# A nanobody against a regulator of ribonuclease activity B domain-containing protein

The target, from Gammaproteobacteria: MNRDLALFPQDNVGDALWQMMIDGDDLNQAREIEFSVIFPNEEAALKFGQLLLENNQKLSFCPYEGNDDFPWEITAYPFVGASYENISSYQNLLISSAEPLGGQYDGFYCAAV

The starting nanobody (VHH): QWQLVESGGGLVQAGGSLRLSCTASGFTRRPRSTAWYRQTAGNEREWVAFIRHDGLIVYAKSVKGRFTISRDNAKNTVYLQMNSLKPEDTAVYYCATSLTRGPPGTMDHWGQGTPVTVSS

Folding the sequences together gives this model.
Amino acid sequence: MNRDLALFPQDNVGDALWQMMIDGDDLNQAREIEFSVIFPNEEAALKFGQLLLENNQKLSFCPYEGNDDFPWEITAYPFVGASYENISSYQNLLISSAEPLGGQYDGFYCAAV
Amino acid sequence: QWQLVESGGGLVQAGGSLRLSCTASGFTRRPRSTAWYRQTAGNEREWVAFIRHDGLIVYAKSVKGRFTISRDNAKNTVYLQMNSLKPEDTAVYYCATSLTRGPPGTMDHWGQGTPVTVSS
């Protein structure tokens, strides 16, 4: 099967989705996708969490031990299809929203369905 | 500098079992996730199994029910127990880690690979 680089660009998002597709996942089926943002202090993380809640976005908030400089994690759980456009657009939204608060985007996780 | 060392690969008959190990050393931070991948000649690497720091475990459909990933934090080692092996499981198996929350295709550090051959 040839990889369509318009649908699966050669980057971290495209590679992940391509692997899911060749494993038999129905990428059009909506699911909760995890998007993580880490923060240098609790106040910044809580402000980011409030922004998400104001937009009716399911989230979790917890300490993070994997990076001493960014010990606070907010994870957002949008319910969307696993397309490159959906993931890239949401990733970019989170990056731009977190940056003024000193937050750093920390990747996504997409479970197979 | 992180070092990832795979071991346990080899030649096994169909229906047999192997246990792969991935031992991490030289770390100042724990990886957020660890995964096993495999690669056959002429193909891209494919994800096999994934374990996340919070205990989430996920398998590729092709190995679910036959392979088990586990972690021993005291030894900084992640294992892949491969049971009921088939010739189509023949590949070079790679251990990979990421400091970020990452699905297959987002790993930052890779081991050198350990070859597994399953003969009929």
């Amino acid at each position: 099967m040839n990889r369509d680089l318009a649908l699966f660009p050669q980057d971290n998002v495209g590679d992940a989705l391509w692997q899911m597709m060749i494993d038999g996942d129905d990428l059009n089926q909506a699911r909760e996708i995890e998007f993580s943002v880490i923060f240098p202090n609790e106040e910044a993380a809580l402000k980011f969490g409030q922004l998400l809640l104001e937009n009716n976005q399911k989230l979790s908030f917890c300490p993070y031990e994997g990076n001493d400089d960014f010990p606070w994690e907010i994870t957002a759980y949008p319910f969307v299809g696993a397309s490159y456009e959906n993931i890239s657009s949401y990733q970019n939204l989170l990056i731009s929203s977190a940056e003024p608060l000193g937050g750093q985007y920390d990747g996504f996780y997409c479970a197979a369905v | 500098q992180w070092q990832l060392v795979e071991s346990g690969g080899g030649l096994v008959q169909a229906g047999g079992s192997l246990r792969l190990s991935c031992t991490a050393s030289g770390f100042t931070r724990r990886p957020r996730s660890t995964a096993w991948y495999r690669q056959t000649a002429g193909n891209e690497r494919e994800w096999v199994a994934f374990i996340r720091h919070d205990g989430l475990i996920v398998y590729a459909k092709s190995v679910k029910g036959r392979f088990t990933i586990s972690r021993d934090n005291a030894k900084n080692t992640v294992y892949l127990q491969m049971n009921s092996l088939k010739p189509e499981d023949t590949a070079v198996y790679y251990c990979a880690t990421s400091l970020t929350r990452g699905p297959p295709g987002t790993m930052d550090h890779w081991g050198q690979g350990t070859p597994v051959t399953v003969s009929s």

The site on the target spans strands, helices and loops. The strands present an acidic patch (Glu34, Glu73, Asp106) along with Ser36 and the aromatics Phe108 and Tyr109. Helical residues from Asn12 to Asp23 and a loop from Tyr64 to Asn67 supply most of the rest. Numbering is sequential along each chain, not an antibody scheme.

All structures and effects on binding here are computed by a model, not measured. Each trial modifies the running best, initially the starting nanobody.

## The binder's arginines and the acidic patch

Trial 1 is Arg52→Tyr/Leu99→Ile. Arg52, in CDR2, forms a salt bridge with target Glu34, while Leu99, in CDR3, only grazes target Tyr64 and Asp106. The variant is expected to be a weaker binder and is set aside. It has no reliably predicted pose to inspect. Losing the salt bridge is a plausible cost, but the two substitutions cannot be separated.

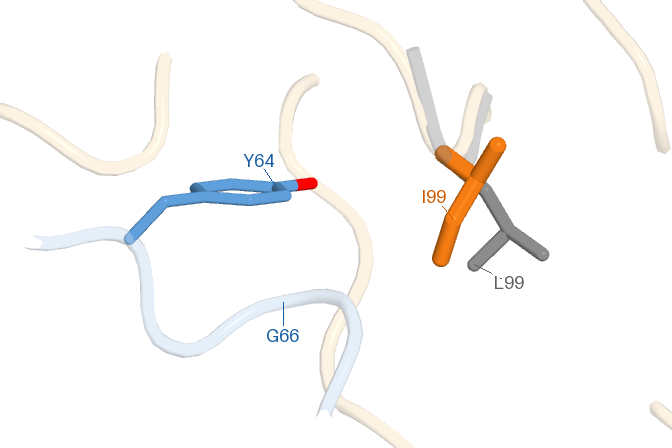
Leu99→Ile overlaid on the earlier pose near target Tyr64 and Gly66, with the old side chain gray, the new one orange and target residues blue. Only one of the repeated predictions is pictured each time, with dashes for its possible hydrogen bonds; the description keeps to bonds found in a majority of the models.

Trial 2, Arg32→Tyr, changes a CDR1 residue that bridges to target Glu73 and Asp106 and both packs against and hydrogen-bonds to target Tyr64. The prediction is a weaker binder, so Arg32 stays. The model cannot place this variant with confidence; presumably a neutral ring is a poor substitute for a positive charge among carboxylates.

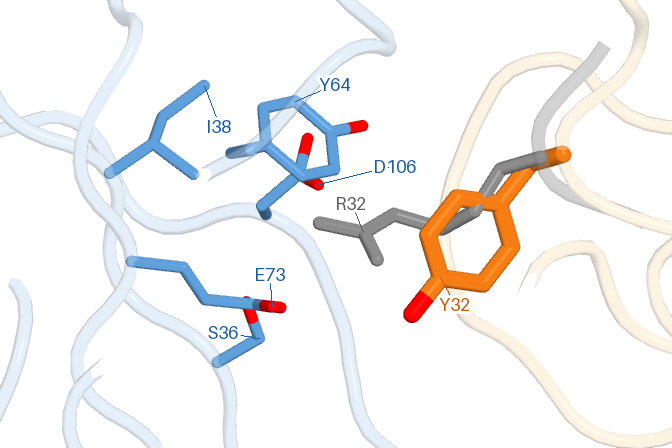
Arg32→Tyr with target Ser36, Ile38, Tyr64, Glu73 and Asp106.

Trial 3 is Arg29→Tyr, also in CDR1, where the arginine rests against target Asn67. This too is expected to be a weaker binder and is dropped. Its pose is uncertain, and the arginine's modest contact does little to explain the loss.

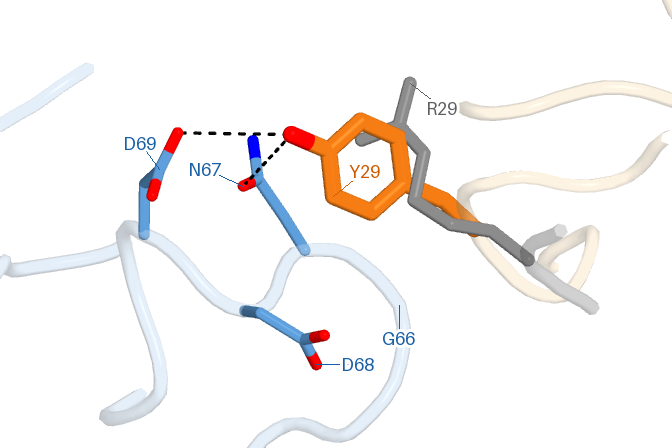
Arg29→Tyr beside the target loop from Gly66 to Asp69.

Trial 4 makes Arg101→Met in CDR3. Arg101 forms salt bridges with target Glu34 and Glu73, lies against Ser36 and Tyr109, and pairs its backbone with that of target Asp106 and Phe108. A much stronger binder is expected, and it becomes the running best.

Met101 keeps the backbone pairing and fits against target Ser36, Gly107, Phe108 and Tyr109. Elsewhere, framework Trp47 gains a hydrogen bond to target Asp23, binder Thr106 shifts from target Asn12 to Ala16, and binder Arg32 loses its hydrogen bond to target Tyr64. Nonpolar packing here is probably worth more than salt bridges, which carry the cost of stripping water from charged groups.

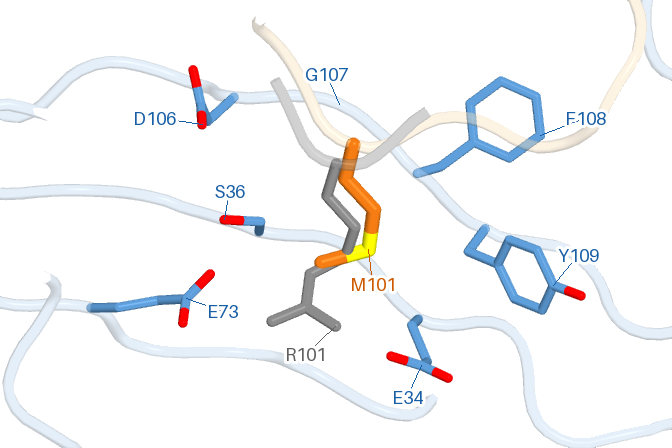
Arg101→Met with target Glu34, Ser36, Glu73 and Asp106 through Tyr109.

Trial 5 is Arg29→Lys. In the running best, Arg29 now hydrogen-bonds to target Tyr64 and forms a salt bridge with Asp106. The lysine variant is expected to be a much weaker binder and is discarded. Lys29 lies against target Asn67 and Asp68 instead, and binder Trp47 loses its contacts with target Gln19 and Asp23. Charge alone seems insufficient; the reach and hydrogen-bonding geometry of the guanidinium may matter.

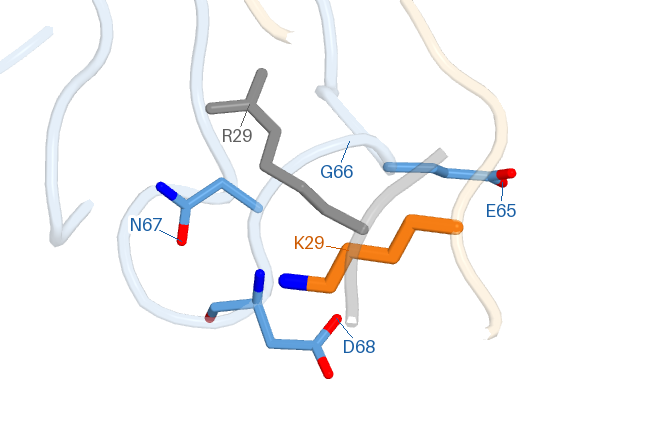
Arg29→Lys near target Glu65 through Asp68, with the old binder overlaid on the new pose.

## Around target Tyr109

Trial 6 changes neighbours in CDR3, Gly102→His/Pro103→Gln. Gly102 just brushes target Phe108 and Tyr109, and Pro103 sits against target Ala16 and Tyr109. The result is expected to be a much stronger binder, and both substitutions are carried forward. His102 remains peripheral, whereas Gln103 contacts target Ala16, Phe108 and Tyr109 and hydrogen-bonds to the backbone of Tyr109 and Cys110. Those bonds, impossible for a proline side chain, are an attractive explanation, though neither substitution is tested alone.

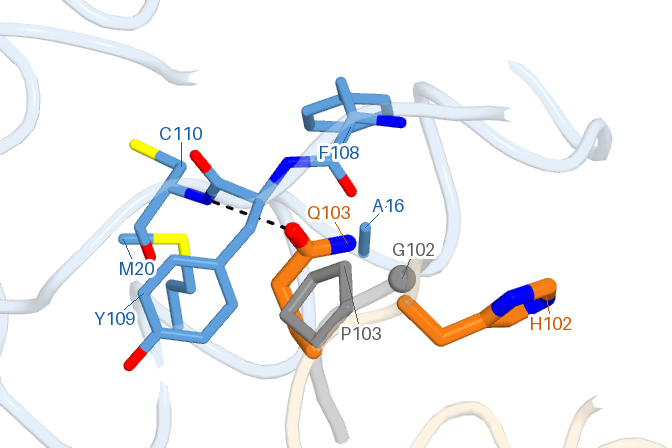
Gly102→His/Pro103→Gln with target Ala16, Met20, Phe108, Tyr109 and Cys110.

Trial 7 is Arg52→Trp/Leu56→Phe in CDR2, where Arg52 pairs with target Glu34 and Leu56 leans on target Tyr109. The model predicts a much weaker binder, leaving the running best unchanged. No dependable pose emerges. As in trial 1, the charge facing target Glu34 is removed, although crowding by the larger rings could also be responsible.

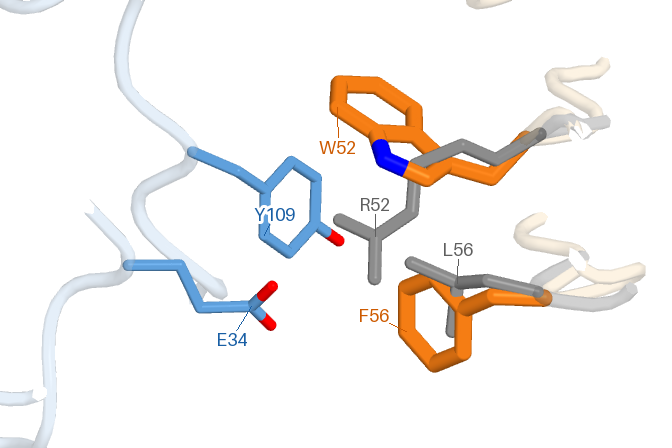
Arg52→Trp/Leu56→Phe overlaid on the earlier pose, with target Glu34 and Tyr109.

Trial 8 is Thr100→Tyr/Gln103→Tyr in CDR3. Thr100 touches target Asp106, and Gln103 bonds to the target backbone at Tyr109 and Cys110. Expected to be a much weaker binder, this variant is not kept. Tyr100 still touches target Asp106, but Tyr103 turns toward the target's helical residues, meeting Gln19 and Met20 and hydrogen-bonding to Asp23. The new contacts may not repay the lost backbone bonds, and Tyr100 may add a cost of its own.

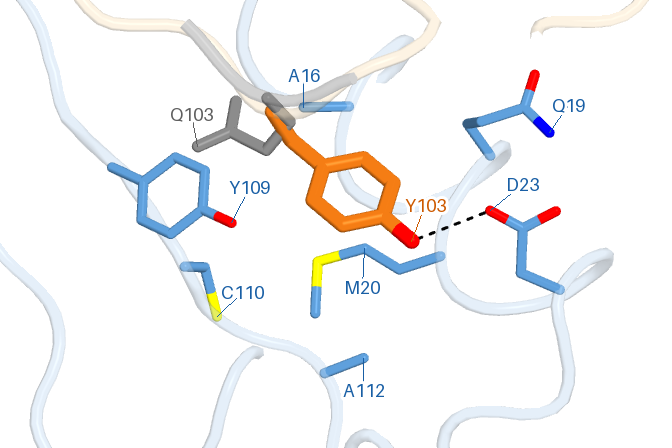
Gln103→Tyr with target Ala16, Gln19, Met20, Asp23, Tyr109 and Cys110.

## CDR1 at the target's Tyr64 loop

Trial 9 makes Arg29→Ser, at an arginine that currently engages target Tyr64, Asn67 and Asp106. A much weaker binder is predicted, and Arg29 is retained. Serine makes only glancing contact with target Gly66 and appears too short to replace the arginine's interactions. With tyrosine and lysine also faring worse, the position seems to need arginine's particular combination of shape and charge.

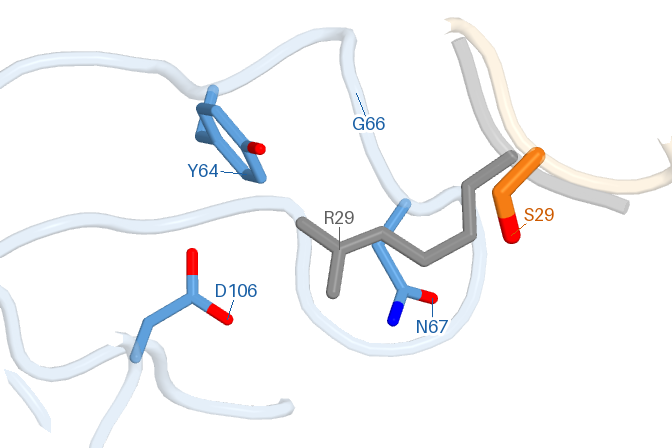
Arg29→Ser with target Tyr64, Gly66, Asn67 and Asp106.

## CDR3 along the target strand

Trial 10 is Thr100→Lys/Gln103→Ile. The threonine lies against target Asp106, while the glutamine contacts target Ala16 and Phe108 and bonds to the backbone of Tyr109 and Cys110. The pair is expected to give a much weaker binder and is dropped. Lys100 touches target Asp106 without forming a salt bridge. Ile103 nestles among target Ala16, Met20, Tyr109 and Cys110 but lacks the hydrogen bonds, a likely part of the loss. Binder Trp47 also loses its bond to target Asp23.

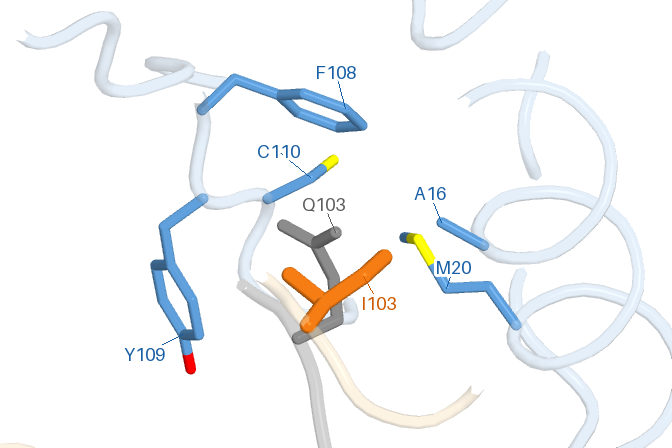
Gln103→Ile among target Ala16, Met20, Phe108, Tyr109 and Cys110.

Trial 11, Gln103→Asn, shortens by a methylene the amide side chain that bonds to the backbone of target Tyr109 and Cys110. This is expected to be a stronger binder and becomes the running best. Asn103 keeps the bond to target Cys110 and packs against Ala16, Tyr109 and Cys110. Meanwhile binder His102 gains a hydrogen bond to target Asn12, and binder Thr106 reaches target Asp15. The shorter amide may let CDR3 settle against the helical residues while still holding the backbone.

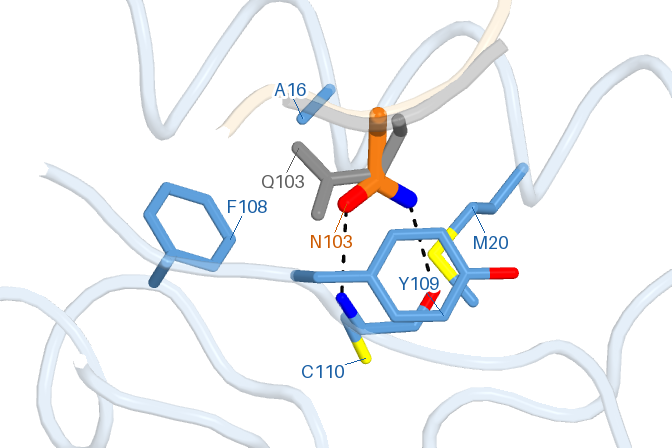
Gln103→Asn with target Ala16, Met20 and Phe108 through Cys110.

Trial 12 combines Val58→Ile/Thr100→Ser. Val58, in CDR2, scarcely reaches target Tyr109, and Thr100 rests on target Asp106. The expectation is a weaker binder, so neither is adopted. Ile58 now packs against target Tyr109, but binder Phe50 no longer does. Ser100 still contacts target Asp106, while binder Arg29 loses its hydrogen bond to target Tyr64. Either substitution could be disturbing its neighbours.

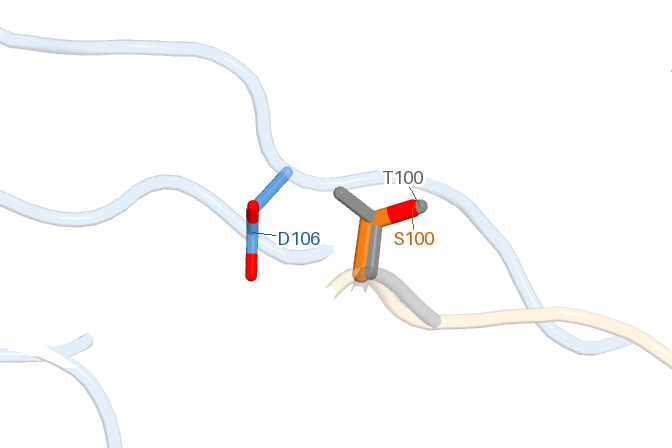
Thr100→Ser next to target Asp106.

Trial 13 is Met101→Leu/Asn103→Met. Met101 now spans target Glu34, Ser36 and Gly107 through Tyr109, and Asn103 bonds to the backbone of target Cys110. The variant is predicted to be a weaker binder, and the running best stands. Leu101 preserves the backbone pairing but no longer reaches target Glu34 or Ser36. Met103 adds packing against target Met20 and Phe108 but gives up the hydrogen bond. Shorter reach at one position or the missing amide at the other could account for the result.

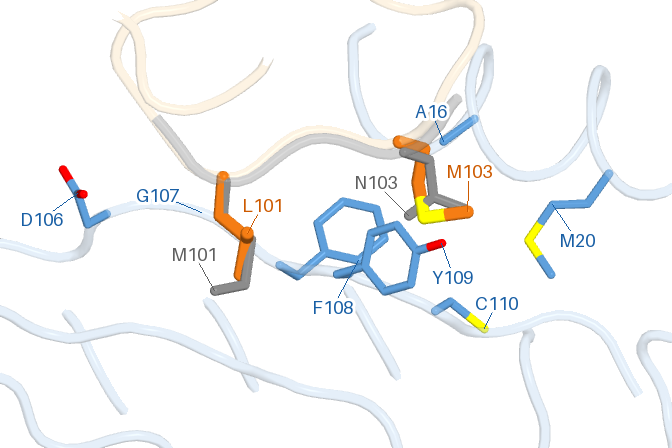
Met101→Leu/Asn103→Met with target Ala16, Met20 and Asp106 through Cys110.

Trial 14 makes Thr100→Lys alone, at the threonine touching target Asp106. It is expected to be a weaker binder, so Thr100 remains. Lysine keeps that contact and again forms no salt bridge. The contacts do not explain the decline, but they illustrate that a positive charge placed beside a carboxylate need not pair with it.

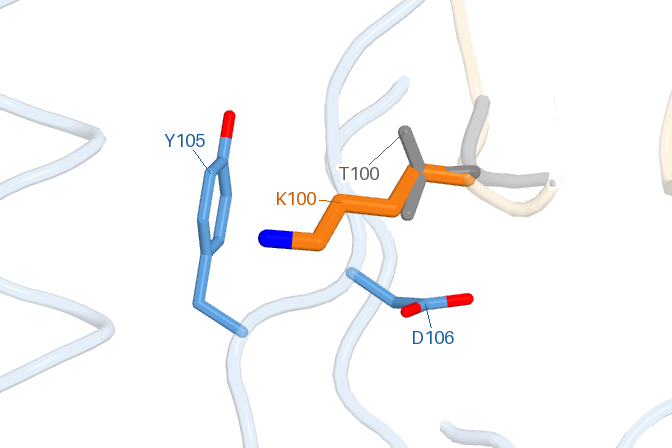
Thr100→Lys beside target Tyr105 and Asp106.

## CDR1 and CDR3 across the site

Trial 15 is Arg32→Gln/Thr106→Asn. Arg32 bridges to target Glu73 and Asp106 and hydrogen-bonds to Ser36 and Tyr64; Thr106, in CDR3, lies against target Asp15 and Ala16. A much weaker binder is expected, and the pair is rejected. Gln32 holds only target Tyr64, and Asn106 moves to bond with target Asn12. Binder Arg29 also lets go of target Tyr64 and Asp106, and binder Arg30 loses its backbone bond to target Gly66. This suggests a general loosening of CDR1, though Asn106 may contribute.

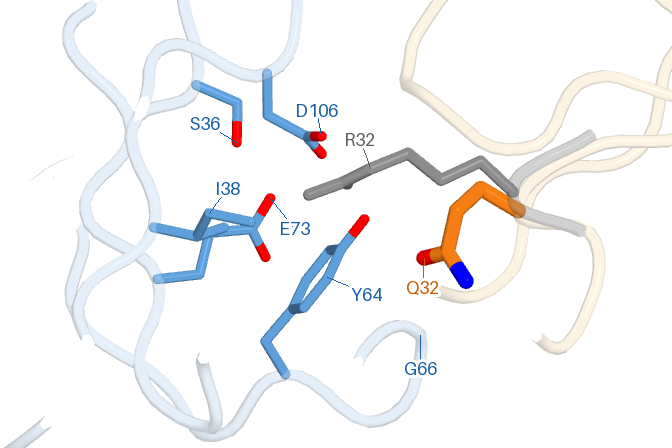
Arg32→Gln with target Ser36, Ile38, Tyr64, Gly66, Glu73 and Asp106.

Trial 16, His102→Arg, replaces the CDR3 histidine that hydrogen-bonds to target Asn12. The variant is expected to bind about as well as the running best, which keeps His102. Arginine preserves the bond and adds packing against target Asn12, while binder Arg32 loses its hydrogen bond to target Tyr64. Either polar side chain apparently serves here.

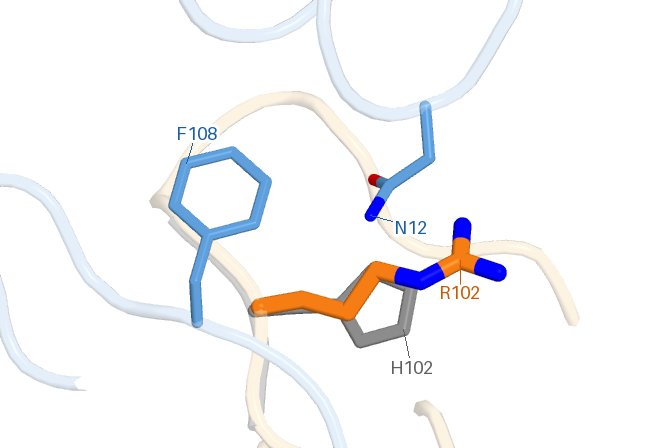
His102→Arg near target Asn12 and Phe108.

Trial 17 is Pro104→Ser, at a CDR3 proline resting on target Tyr109. The prediction is a much weaker binder, and the proline stays. The variant's placement is too uncertain to read contacts from. Proline offers a nonpolar face to the aromatic ring and restricts the backbone, so serine probably costs both packing and loop shape.

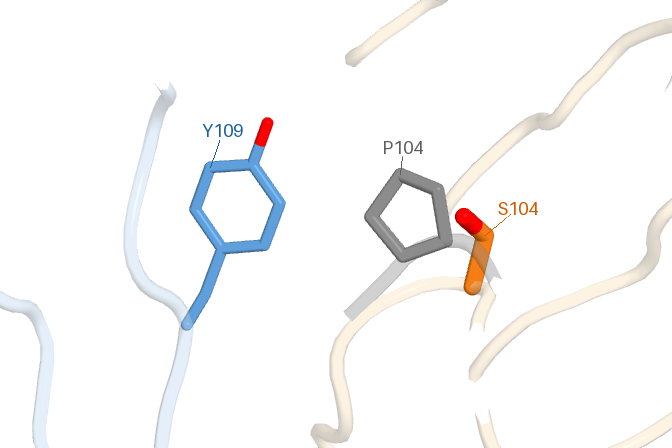
Pro104→Ser beside target Tyr109.

Trial 18 makes Arg32→Ile, at the CDR1 arginine engaging target Ser36, Tyr64, Glu73 and Asp106. This is expected to be a much weaker binder and is not taken forward. Ile32 merely packs against target Tyr64 and Gly66. As in trial 15, binder Arg29 loses target Tyr64 and Asp106, and binder Arg30 loses its backbone bond. New bonds from binder Arg29 and Asn103 to the target backbone evidently do not compensate. Arg32 therefore seems both to pair with the acidic patch and to position the rest of CDR1.

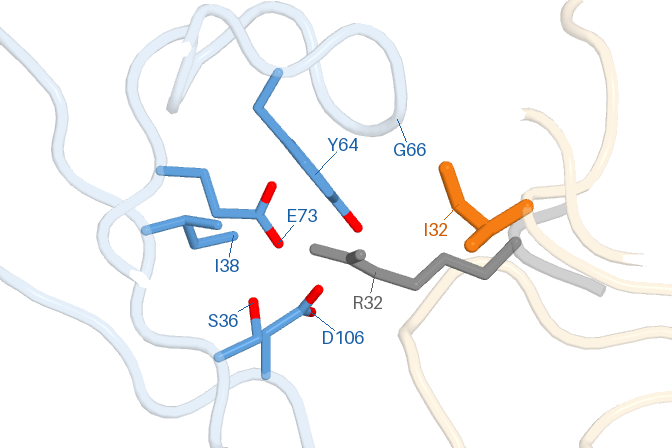
Arg32→Ile with target Ser36, Ile38, Tyr64, Gly66, Glu73 and Asp106.

## The whole interface

The overall best comes from trial 11. It carries Arg101→Met/Gly102→His/Pro103→Asn and is expected to be a much stronger binder than the starting nanobody.

Its sequence: QWQLVESGGGLVQAGGSLRLSCTASGFTRRPRSTAWYRQTAGNEREWVAFIRHDGLIVYAKSVKGRFTISRDNAKNTVYLQMNSLKPEDTAVYYCATSLTMHNPGTMDHWGQGTPVTVSS

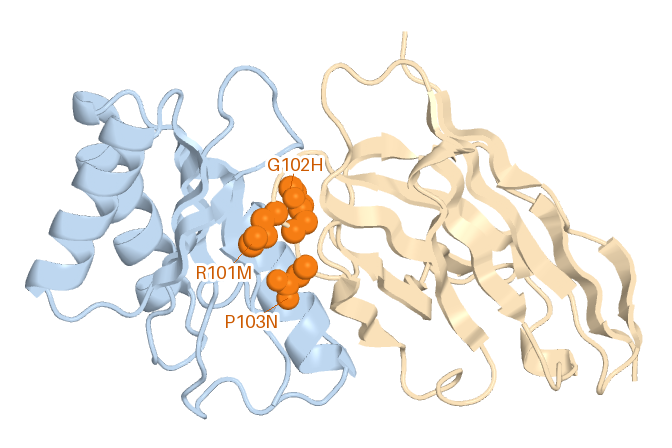
The final complex, with the target pale blue, the binder pale orange and side chains that differ from the start as orange spheres.

The predictions favor a CDR3 that pairs its backbone with the target strand at Asp106 and Phe108. On that loop they favor a long, flexible, nonpolar methionine at 101, a short amide at 103 that bonds to the backbone of target Cys110, and proline at 104 against target Tyr109. Binder position 102 accepts histidine or arginine facing target Asn12, and no variant replacing Thr100 comes out ahead.

Around this core, they favor arginines at binder positions 29 and 32, engaging target Tyr64 and the acidic patch. Binder Arg52 opposite target Glu34 looks worth keeping, though it is never changed alone. In the best model, binder Phe50 and Leu56 also cover target Tyr109, and framework Trp47 meets target Gln19 and Asp23.

The predictions argue against replacing those CDR1 arginines, even with lysine at 29, and against assuming that an acidic site rewards positive charge everywhere, since neutral residues fare better at binder positions 100 and 101. Aromatic or nonpolar replacements for the amide at 103 also look unfavorable, although that evidence comes only from paired substitutions.